Side-chain replacements in a nanobody modelled against a MoaD/ThiS family protein

The target is a MoaD/ThiS family protein from Chloroflexota, possibly represented here by a single domain. The site spans hydrophobic and charged side chains on its strands and on neighbouring helices and loops.

Target sequence: MPTLRIPTHLRSHTEEQREVRVSGDTVAKILADFATRYPAVRPHVFDENGELRPFVNLFLNDEDVRFLQGTETHVNEDDRLMLLSTVAGG

Starting nanobody (VHH) sequence: QVQLVESGGGVVQAGGSLRLSCAASGSGVRFLAMAWYRQAPGNVRRLVAAISRSGSSSNYEDSVRGRFTISRDNAENTVSLQMNSLKPEDTAIYYCNVHVVDILTDEYSHSWGQGTQVTVSS

Predicted structure:
Amino acid sequence: MPTLRIPTHLRSHTEEQREVRVSGDTVAKILADFATRYPAVRPHVFDENGELRPFVNLFLNDEDVRFLQGTETHVNEDDRLMLLSTVAGG
Amino acid sequence: QVQLVESGGGVVQAGGSLRLSCAASGSGVRFLAMAWYRQAPGNVRRLVAAISRSGSSSNYEDSVRGRFTISRDNAENTVSLQMNSLKPEDTAIYYCNVHVVDILTDEYSHSWGQGTQVTVSS
């Protein structure tokens, strides 16, 4: 299963985990699985349409997915994803 | 620790050009995507342009596409924004943004520059 690294300020919404295992073979499926299992992250990560908020970045193996195929980007079993949020005041 | 040094802002007439530069430095990190954001008075900071880790792919806000060009020099860890055909609407504080990963801890983070003012007079 691929893993999703959780930024420090969101860990209170993911049972204090730094990293969670997630299901899916695309970024879209990964994000849907993540939001289903940890609903409290939704307002911090997603907008009202269910898309990533403008200051939220998702990296796949050190590359921002917006430079790949976005939410359609293929995810392999051993891939590492990193969620990063650029919030003001840090 | 990452340090960012921005330069190239100033006052220019509409139709003019400016080139912003941001030199990033830091020990023990690997540099990932880099970007320029801008914030006009009374508005939120919003993305202007971003460039992939290798420099092979770029993304632009619609209002600047065809006028601005983002580039990077990975030997010097410098990201630049060439701004052509400037309009008064481009007046803002421009911020360099870099993403990094700590080589030892595998922790991802980002840093902001201090901002550089761009003023386009009509």

All structures and effects described here come from computation, not from experiment. Numbering is sequential along each chain and follows no antibody scheme. Target residues are labelled as such, and all others belong to the binder, whose binding loops are CDR1, CDR2 and CDR3. Each step is compared with the working design, the best one up to that point.

Step 1 pairs Ile103Asp with His110Glu in CDR3. Ile103 has no stable partner, while His110 rests on target Leu84 and Thr86. The variant ranks about the same and is not kept. Glu110 hydrogen-bonds to target Thr86 but leaves Leu84, so the gain and loss may cancel.

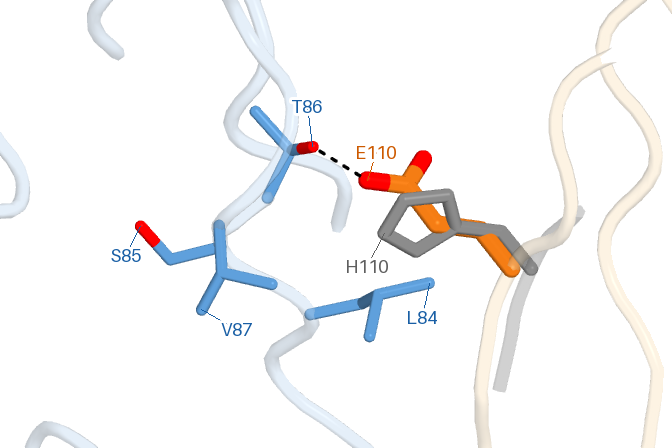
His110Glu beside target Leu84 to Val87, with the old side chain gray, the new one orange and target residues blue. Each close-up shows one of several predicted models, with close polar atoms joined by dashes; the text goes by what most predictions agree on, which may be fewer bonds.

Step 2 combines Ile103Asp with Ala33Val in CDR1, where the alanine only grazes target Asp64 and Phe67. The modelled interaction gets stronger, and both replacements enter the working design. Val33 packs against target Phe67, while Asp103 remains unpaired. The binder shifts, bringing Arg53 to target Asp62 and Glu63 and drawing Ala50 and His99 off their partners. Better hydrophobic cover of the aromatic ring is a plausible cause, although valine is not tested alone.

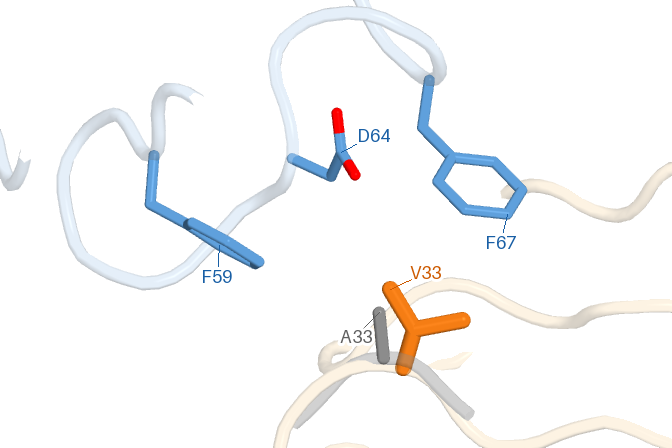
Ala33Val with target Phe59, Asp64 and Phe67.

Step 3 makes Ser52Ala, Ser54Asp and Asn59Asp in CDR2. Ser52 lies against target Phe67, Asn59 brushes it, and Ser54 hydrogen-bonds to target Glu63. The result is a poorer predicted binder and is dropped. Ala52 retains its packing, but the binder moves, and both Asp54 and Arg53 lose their bonds to target Glu63. Added carboxylates are probably unwelcome beside this acidic loop.

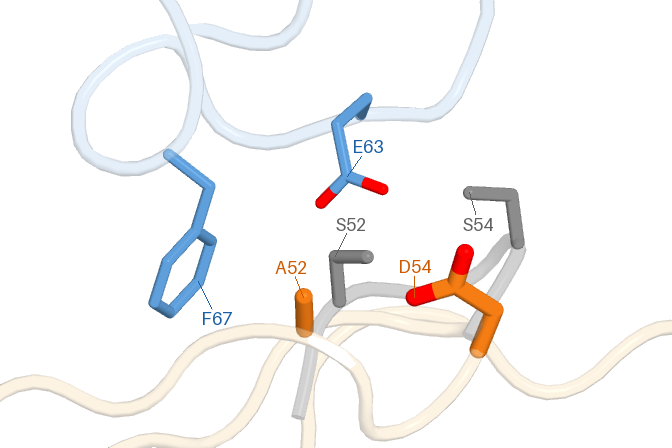
Ser52Ala and Ser54Asp with target Glu63 and Phe67.

Step 4 introduces Ala50Val in CDR2 and Asp106Glu in CDR3. Ala50 scarcely reaches target Phe67, and Asp106 forms a salt bridge with target Arg5. The pair is expected to hurt and is set aside. Val50 now meets the ring and Glu106 preserves the bridge, so the contacts do not explain the decline.

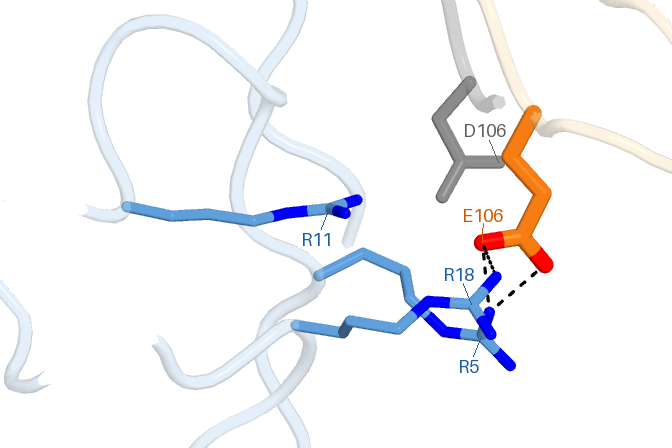
Asp106Glu with target Arg5, Arg11 and Arg18.

Step 5 brings together Leu32Ile, Asn59Tyr and His110Glu. Leu32, in CDR1, sits against target Phe59 and Asp62, while Asn59 and His110 skim target Phe67 and Thr86, respectively. The variant ranks far worse and is discarded. It cannot be placed reliably on the target. Branching nearer the backbone at position 32 could spoil the fit, but the other replacements may also contribute.

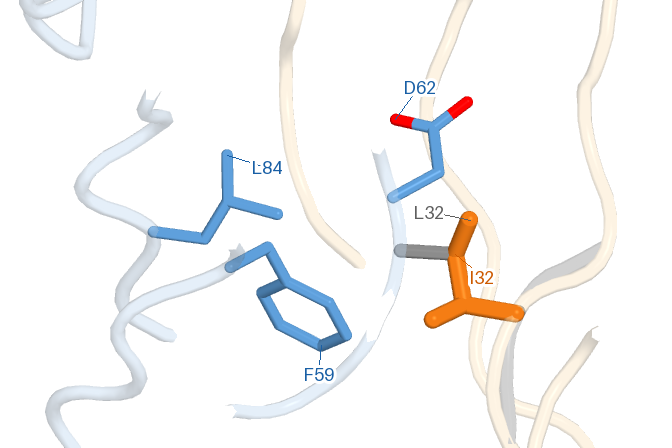
Leu32Ile, overlaid on the earlier design's pose, with target Phe59, Asp62 and Leu84.

Step 6 tests Ser58Ala in CDR2 and Ser109Ile in CDR3. Ser58 lies at the fringe of target Phe67, and Ser109 has no lasting contact. The pair is predicted to be helpful and is carried forward. Neither residue gains a partner, but Ser52 now hydrogen-bonds to target Glu63 and His110 settles onto target Thr86. The benefit may be indirect, through loop conformation.

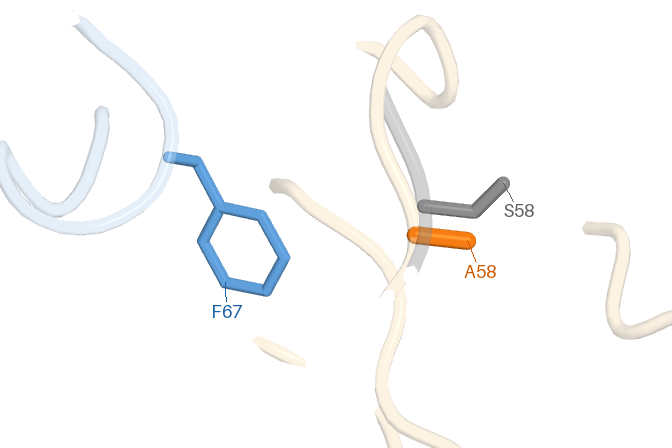
Ser58Ala with target Phe67.

Step 7 applies Ser54Gly and Thr105Pro. Ser54 has a backbone hydrogen bond with target Glu63, and Thr105, in CDR3, lightly touches target Thr8, Arg11 and Arg18. The modelled interaction gets much weaker, so the working design stands. No dependable arrangement of the complex emerges. Glycine loosens a backbone, whereas proline restricts it and removes an amide hydrogen, so either might disturb its loop.

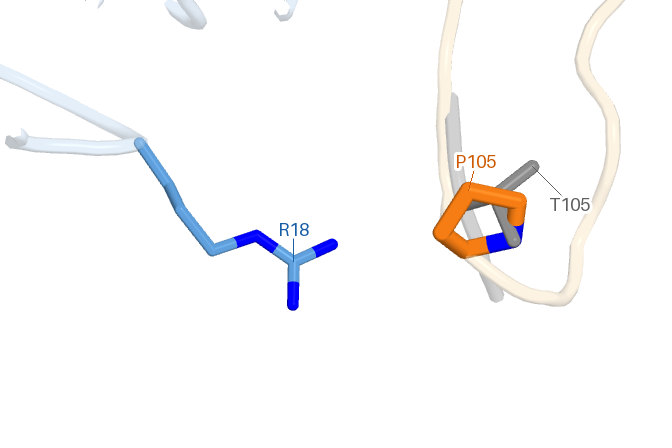
Thr105Pro with target Arg18.

Step 8 consists of Ala58Thr and His110Asn. Ala58 is in marginal contact with target Phe67, and His110 leans on target Thr86. This is a far poorer predicted binder and is not retained. Its placement is too uncertain for contacts to show which replacement is responsible.

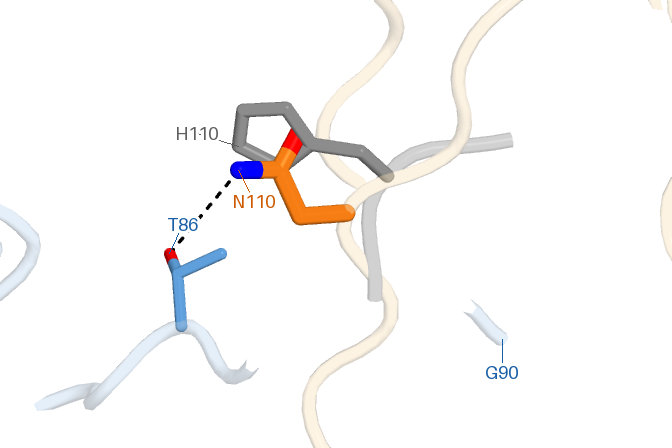
His110Asn with target Thr86 and Gly90.

Step 9 alters CDR3 with Leu104Lys and Glu107Tyr. Leu104 hydrogen-bonds through its backbone to target Arg18, and Glu107 by now has no regular partner. The changes are predicted to be harmless but bring no advantage, and are left out. Lys104 keeps the bond, Tyr107 stays unengaged, and Val101 reaches target Leu84. The tolerance may reflect how little either side chain contacts the target.

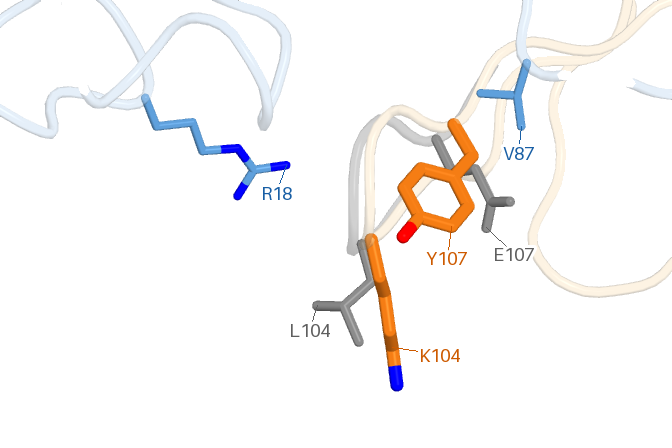
Leu104Lys and Glu107Tyr with target Arg18 and Val87.

Step 10 makes Arg53Ser and Ser57Tyr in CDR2. Arg53 lies along target Asp62 with a backbone hydrogen bond to target Glu63, and Ser57 contacts target Phe67. The variant ranks better and becomes the working design. Ser53 keeps that bond and adds one to the backbone of target Asp62, while Tyr57 covers target Phe67 and Leu68. In CDR3, Val101 meets target Leu84, and Asp103 and Tyr108 gain backbone hydrogen bonds to target Arg18 and Val87, respectively. A small hydroxyl probably suits the loop and an aromatic ring the hydrophobic helix, though their contributions cannot be separated.

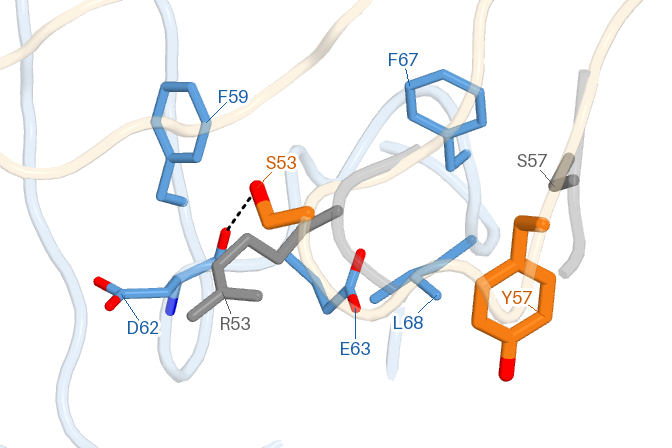
Arg53Ser and Ser57Tyr with target Asp62, Glu63, Phe67 and Leu68.

Step 11 combines Val33Ile, Ser53Arg and Leu104Asp. Val33 touches target Phe67, Ser53 bonds to target Asp62 and Glu63, and Leu104 bonds to target Arg18. The set is predicted to be harmful and is rejected. Ile33 additionally reaches target Phe59 and Asp64, but the hydrogen bonds to target Asp62 and from position 104 disappear, as does that between Tyr108 and target Val87. These losses may outweigh the extra packing.

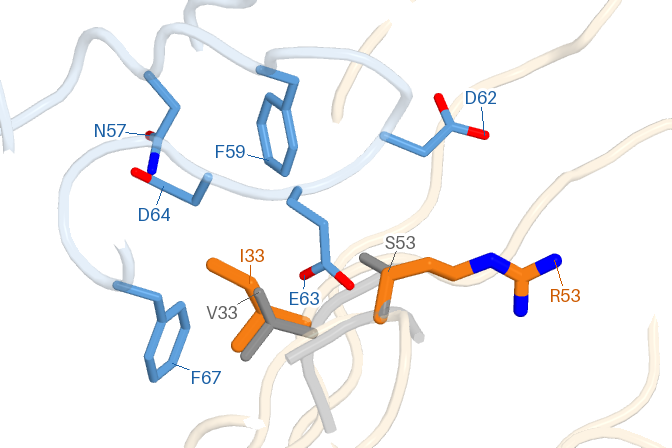
Val33Ile and Ser53Arg with target Phe59, Asp62, Glu63, Asp64 and Phe67.

Step 12 changes each loop, with Phe31Pro, Ser56Lys and His110Glu. Phe31 and Ser56 have no persistent contacts, and His110 rests on target Thr86. Together the replacements are expected to help, and all are adopted. Pro31 and Lys56 remain free, but the Glu110 backbone pairs with that of target Val87 and Gly89. Asp103 gains a salt bridge to target Arg5, although the like-charged Arg30 also comes close to that arginine. The backbone pairing may secure the target's C-terminal tail. Since His110Glu brings no improvement in steps 1 and 5, any benefit seems to depend on the surrounding sequence.

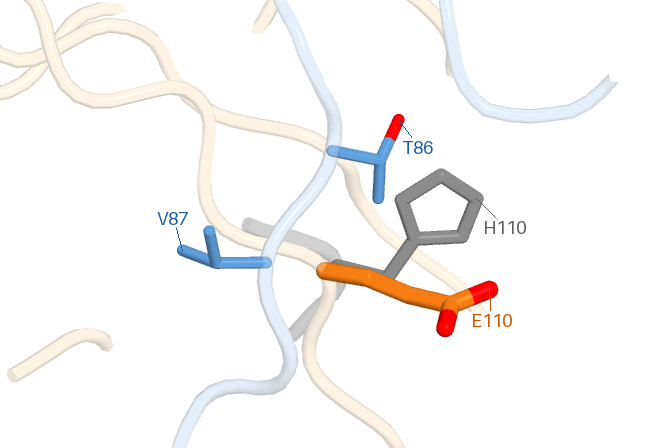
His110Glu with target Thr86 and Val87.

Step 13 introduces Ala50Trp and Ile51Thr in CDR2. Ala50 now packs against target Phe67, which Ile51 only grazes. The modelled interaction gets weaker, and neither is kept. Trp50 contacts target Arg66 and Phe67, while Asn59 loses its hold on that ring. With step 4, this suggests little room for bulk at position 50, although both steps include another replacement.

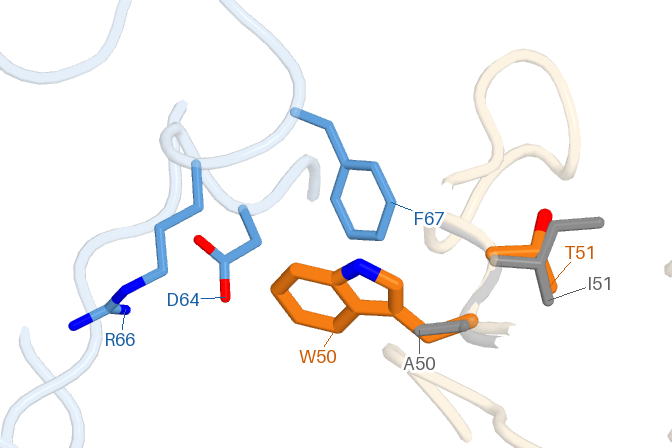
Ala50Trp and Ile51Thr with target Asp64, Arg66 and Phe67.

Step 14 pairs Arg30Trp in CDR1 with Ser111Thr in CDR3. Arg30 forms a salt bridge with target Asp62 while lying near target Arg5, and Ser111 brushes target Gly89. The variant ranks worse and is dropped. Trp30 lies on target Asp62 and Met82, and Leu32 loses contact with that aspartate. The salt bridge may be worth more than relief from the nearby positive charge.

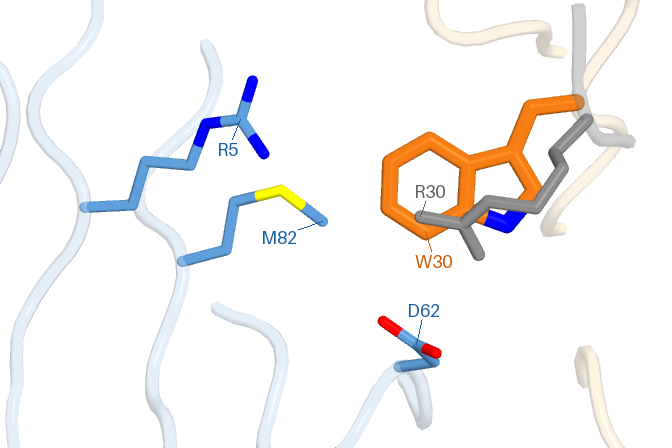
Arg30Trp with target Arg5, Asp62 and Met82.

Step 15 tests Val33Thr and Tyr108Ile. Val33 contacts target Phe67, while Tyr108 spreads across target Asn57, Phe59, Leu84 and Thr86 and pairs with the backbone of target Val87. A much poorer predicted binder results, leaving the working design unchanged. Ile108 adds a backbone bond to target Ser85 but no longer reaches Thr86. Leu32 parts from target Asp62, and Asp103 loses its salt bridge. Thr33 still meets the ring, though with a polar group. Reduced hydrophobic cover at either position could be responsible.

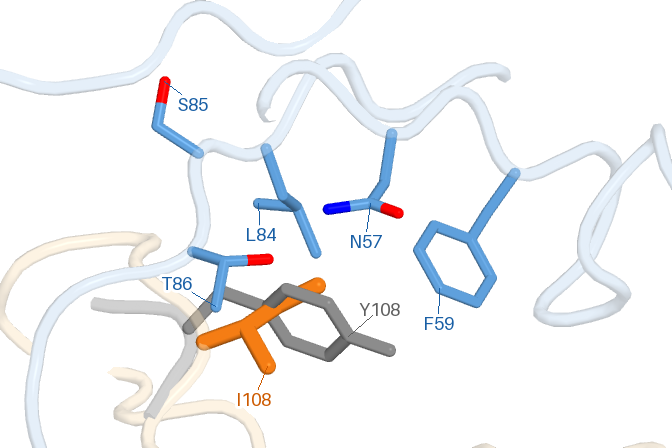
Tyr108Ile with target Asn57, Phe59, Leu84, Ser85 and Thr86.

Step 16 makes Ile109Asn and Glu110Gln. Ile109 skims target Val87, Ala88 and Gly89, and Glu110 pairs with the backbone of the same stretch. The changes are expected to hurt and are not adopted. Neither new residue holds a contact, and Tyr108 loses its bond to target Val87. Because the lost bonds run between backbones, the earlier side chains probably help by positioning CDR3.

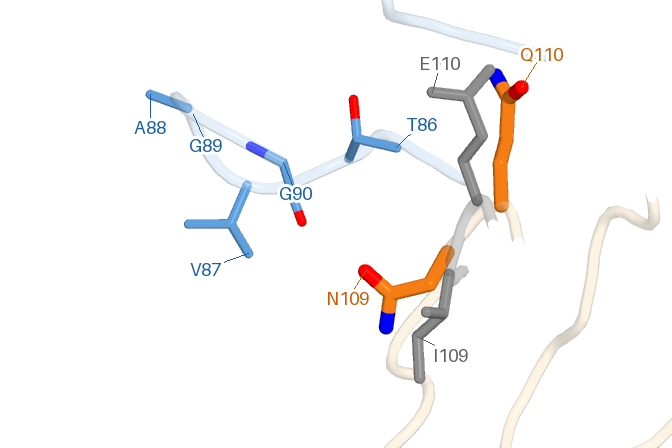
Ile109Asn and Glu110Gln with target Thr86 to Gly90.

Step 17 combines Val33Ile and Ser53Arg with Ile109Thr. Val33 sits on target Phe67, Ser53 bonds to target Asp62 and Glu63, and Ile109 lies loosely beside the tail. The variant ranks worse and is set aside. Ile33 again broadens its contacts and Arg53 again lacks the hydrogen bond to target Asp62, while Tyr108 slips off target Asn57. The repeat of step 11's outcome points to the shared pair, without distinguishing its members.

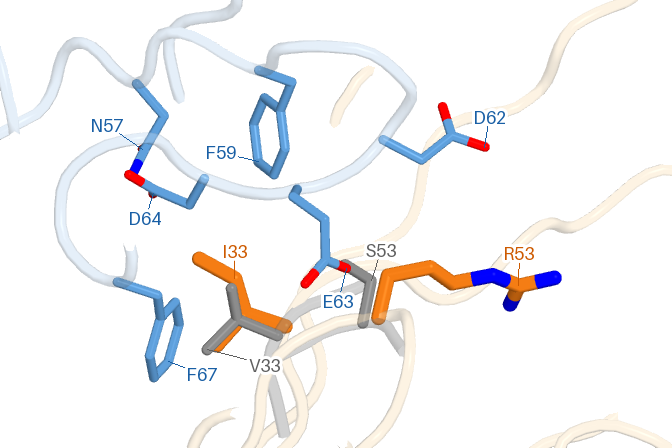
Val33Ile and Ser53Arg with target Asn57, Phe59, Asp62 to Asp64 and Phe67.

The best design overall is that of step 12, which ranks far better than the start and has a confidently predicted interface. It carries Phe31Pro, Ala33Val, Arg53Ser, Ser56Lys, Ser57Tyr, Ser58Ala, Ile103Asp, Ser109Ile and His110Glu.

Final sequence: QVQLVESGGGVVQAGGSLRLSCAASGSGVRPLVMAWYRQAPGNVRRLVAAISSSGKYANYEDSVRGRFTISRDNAENTVSLQMNSLKPEDTAIYYCNVHVVDDLTDEYIESWGQGTQVTVSS

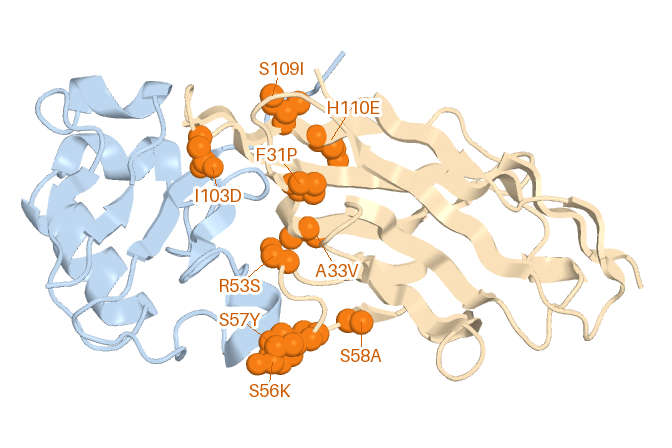
The final complex, with the target pale blue, the binder pale orange and side chains that differ from the start as orange spheres.

The predictions favor a binder that surrounds target Phe67 with compact nonpolar residues, Val33 and Ala50, and extends the aromatic Tyr57 to target Leu68. On the strands, they favor Leu32, Val101 and the broad ring of Tyr108 over target Phe59 and Leu84. The acidic loop at target Asp62 and Glu63 is best met by serines at positions 52 to 54 and a positive Arg30, while Asp103 and Asp106 complement the patch of target Arg5, Arg11 and Arg18. Tyr108 and Glu110, with Ile109 between them, supply backbone pairing to the tail.

Because replacements come in groups, the features to avoid are inferences. The predictions disfavor added acidic residues in CDR2, bulk at position 50, isoleucine at 33 together with arginine at 53, glycine at 54 together with proline at 105, and loss of Arg30, Tyr108 or the tail pairing. Extra packing alone does not ensure a better predicted binder, particularly when it costs a hydrogen bond or salt bridge.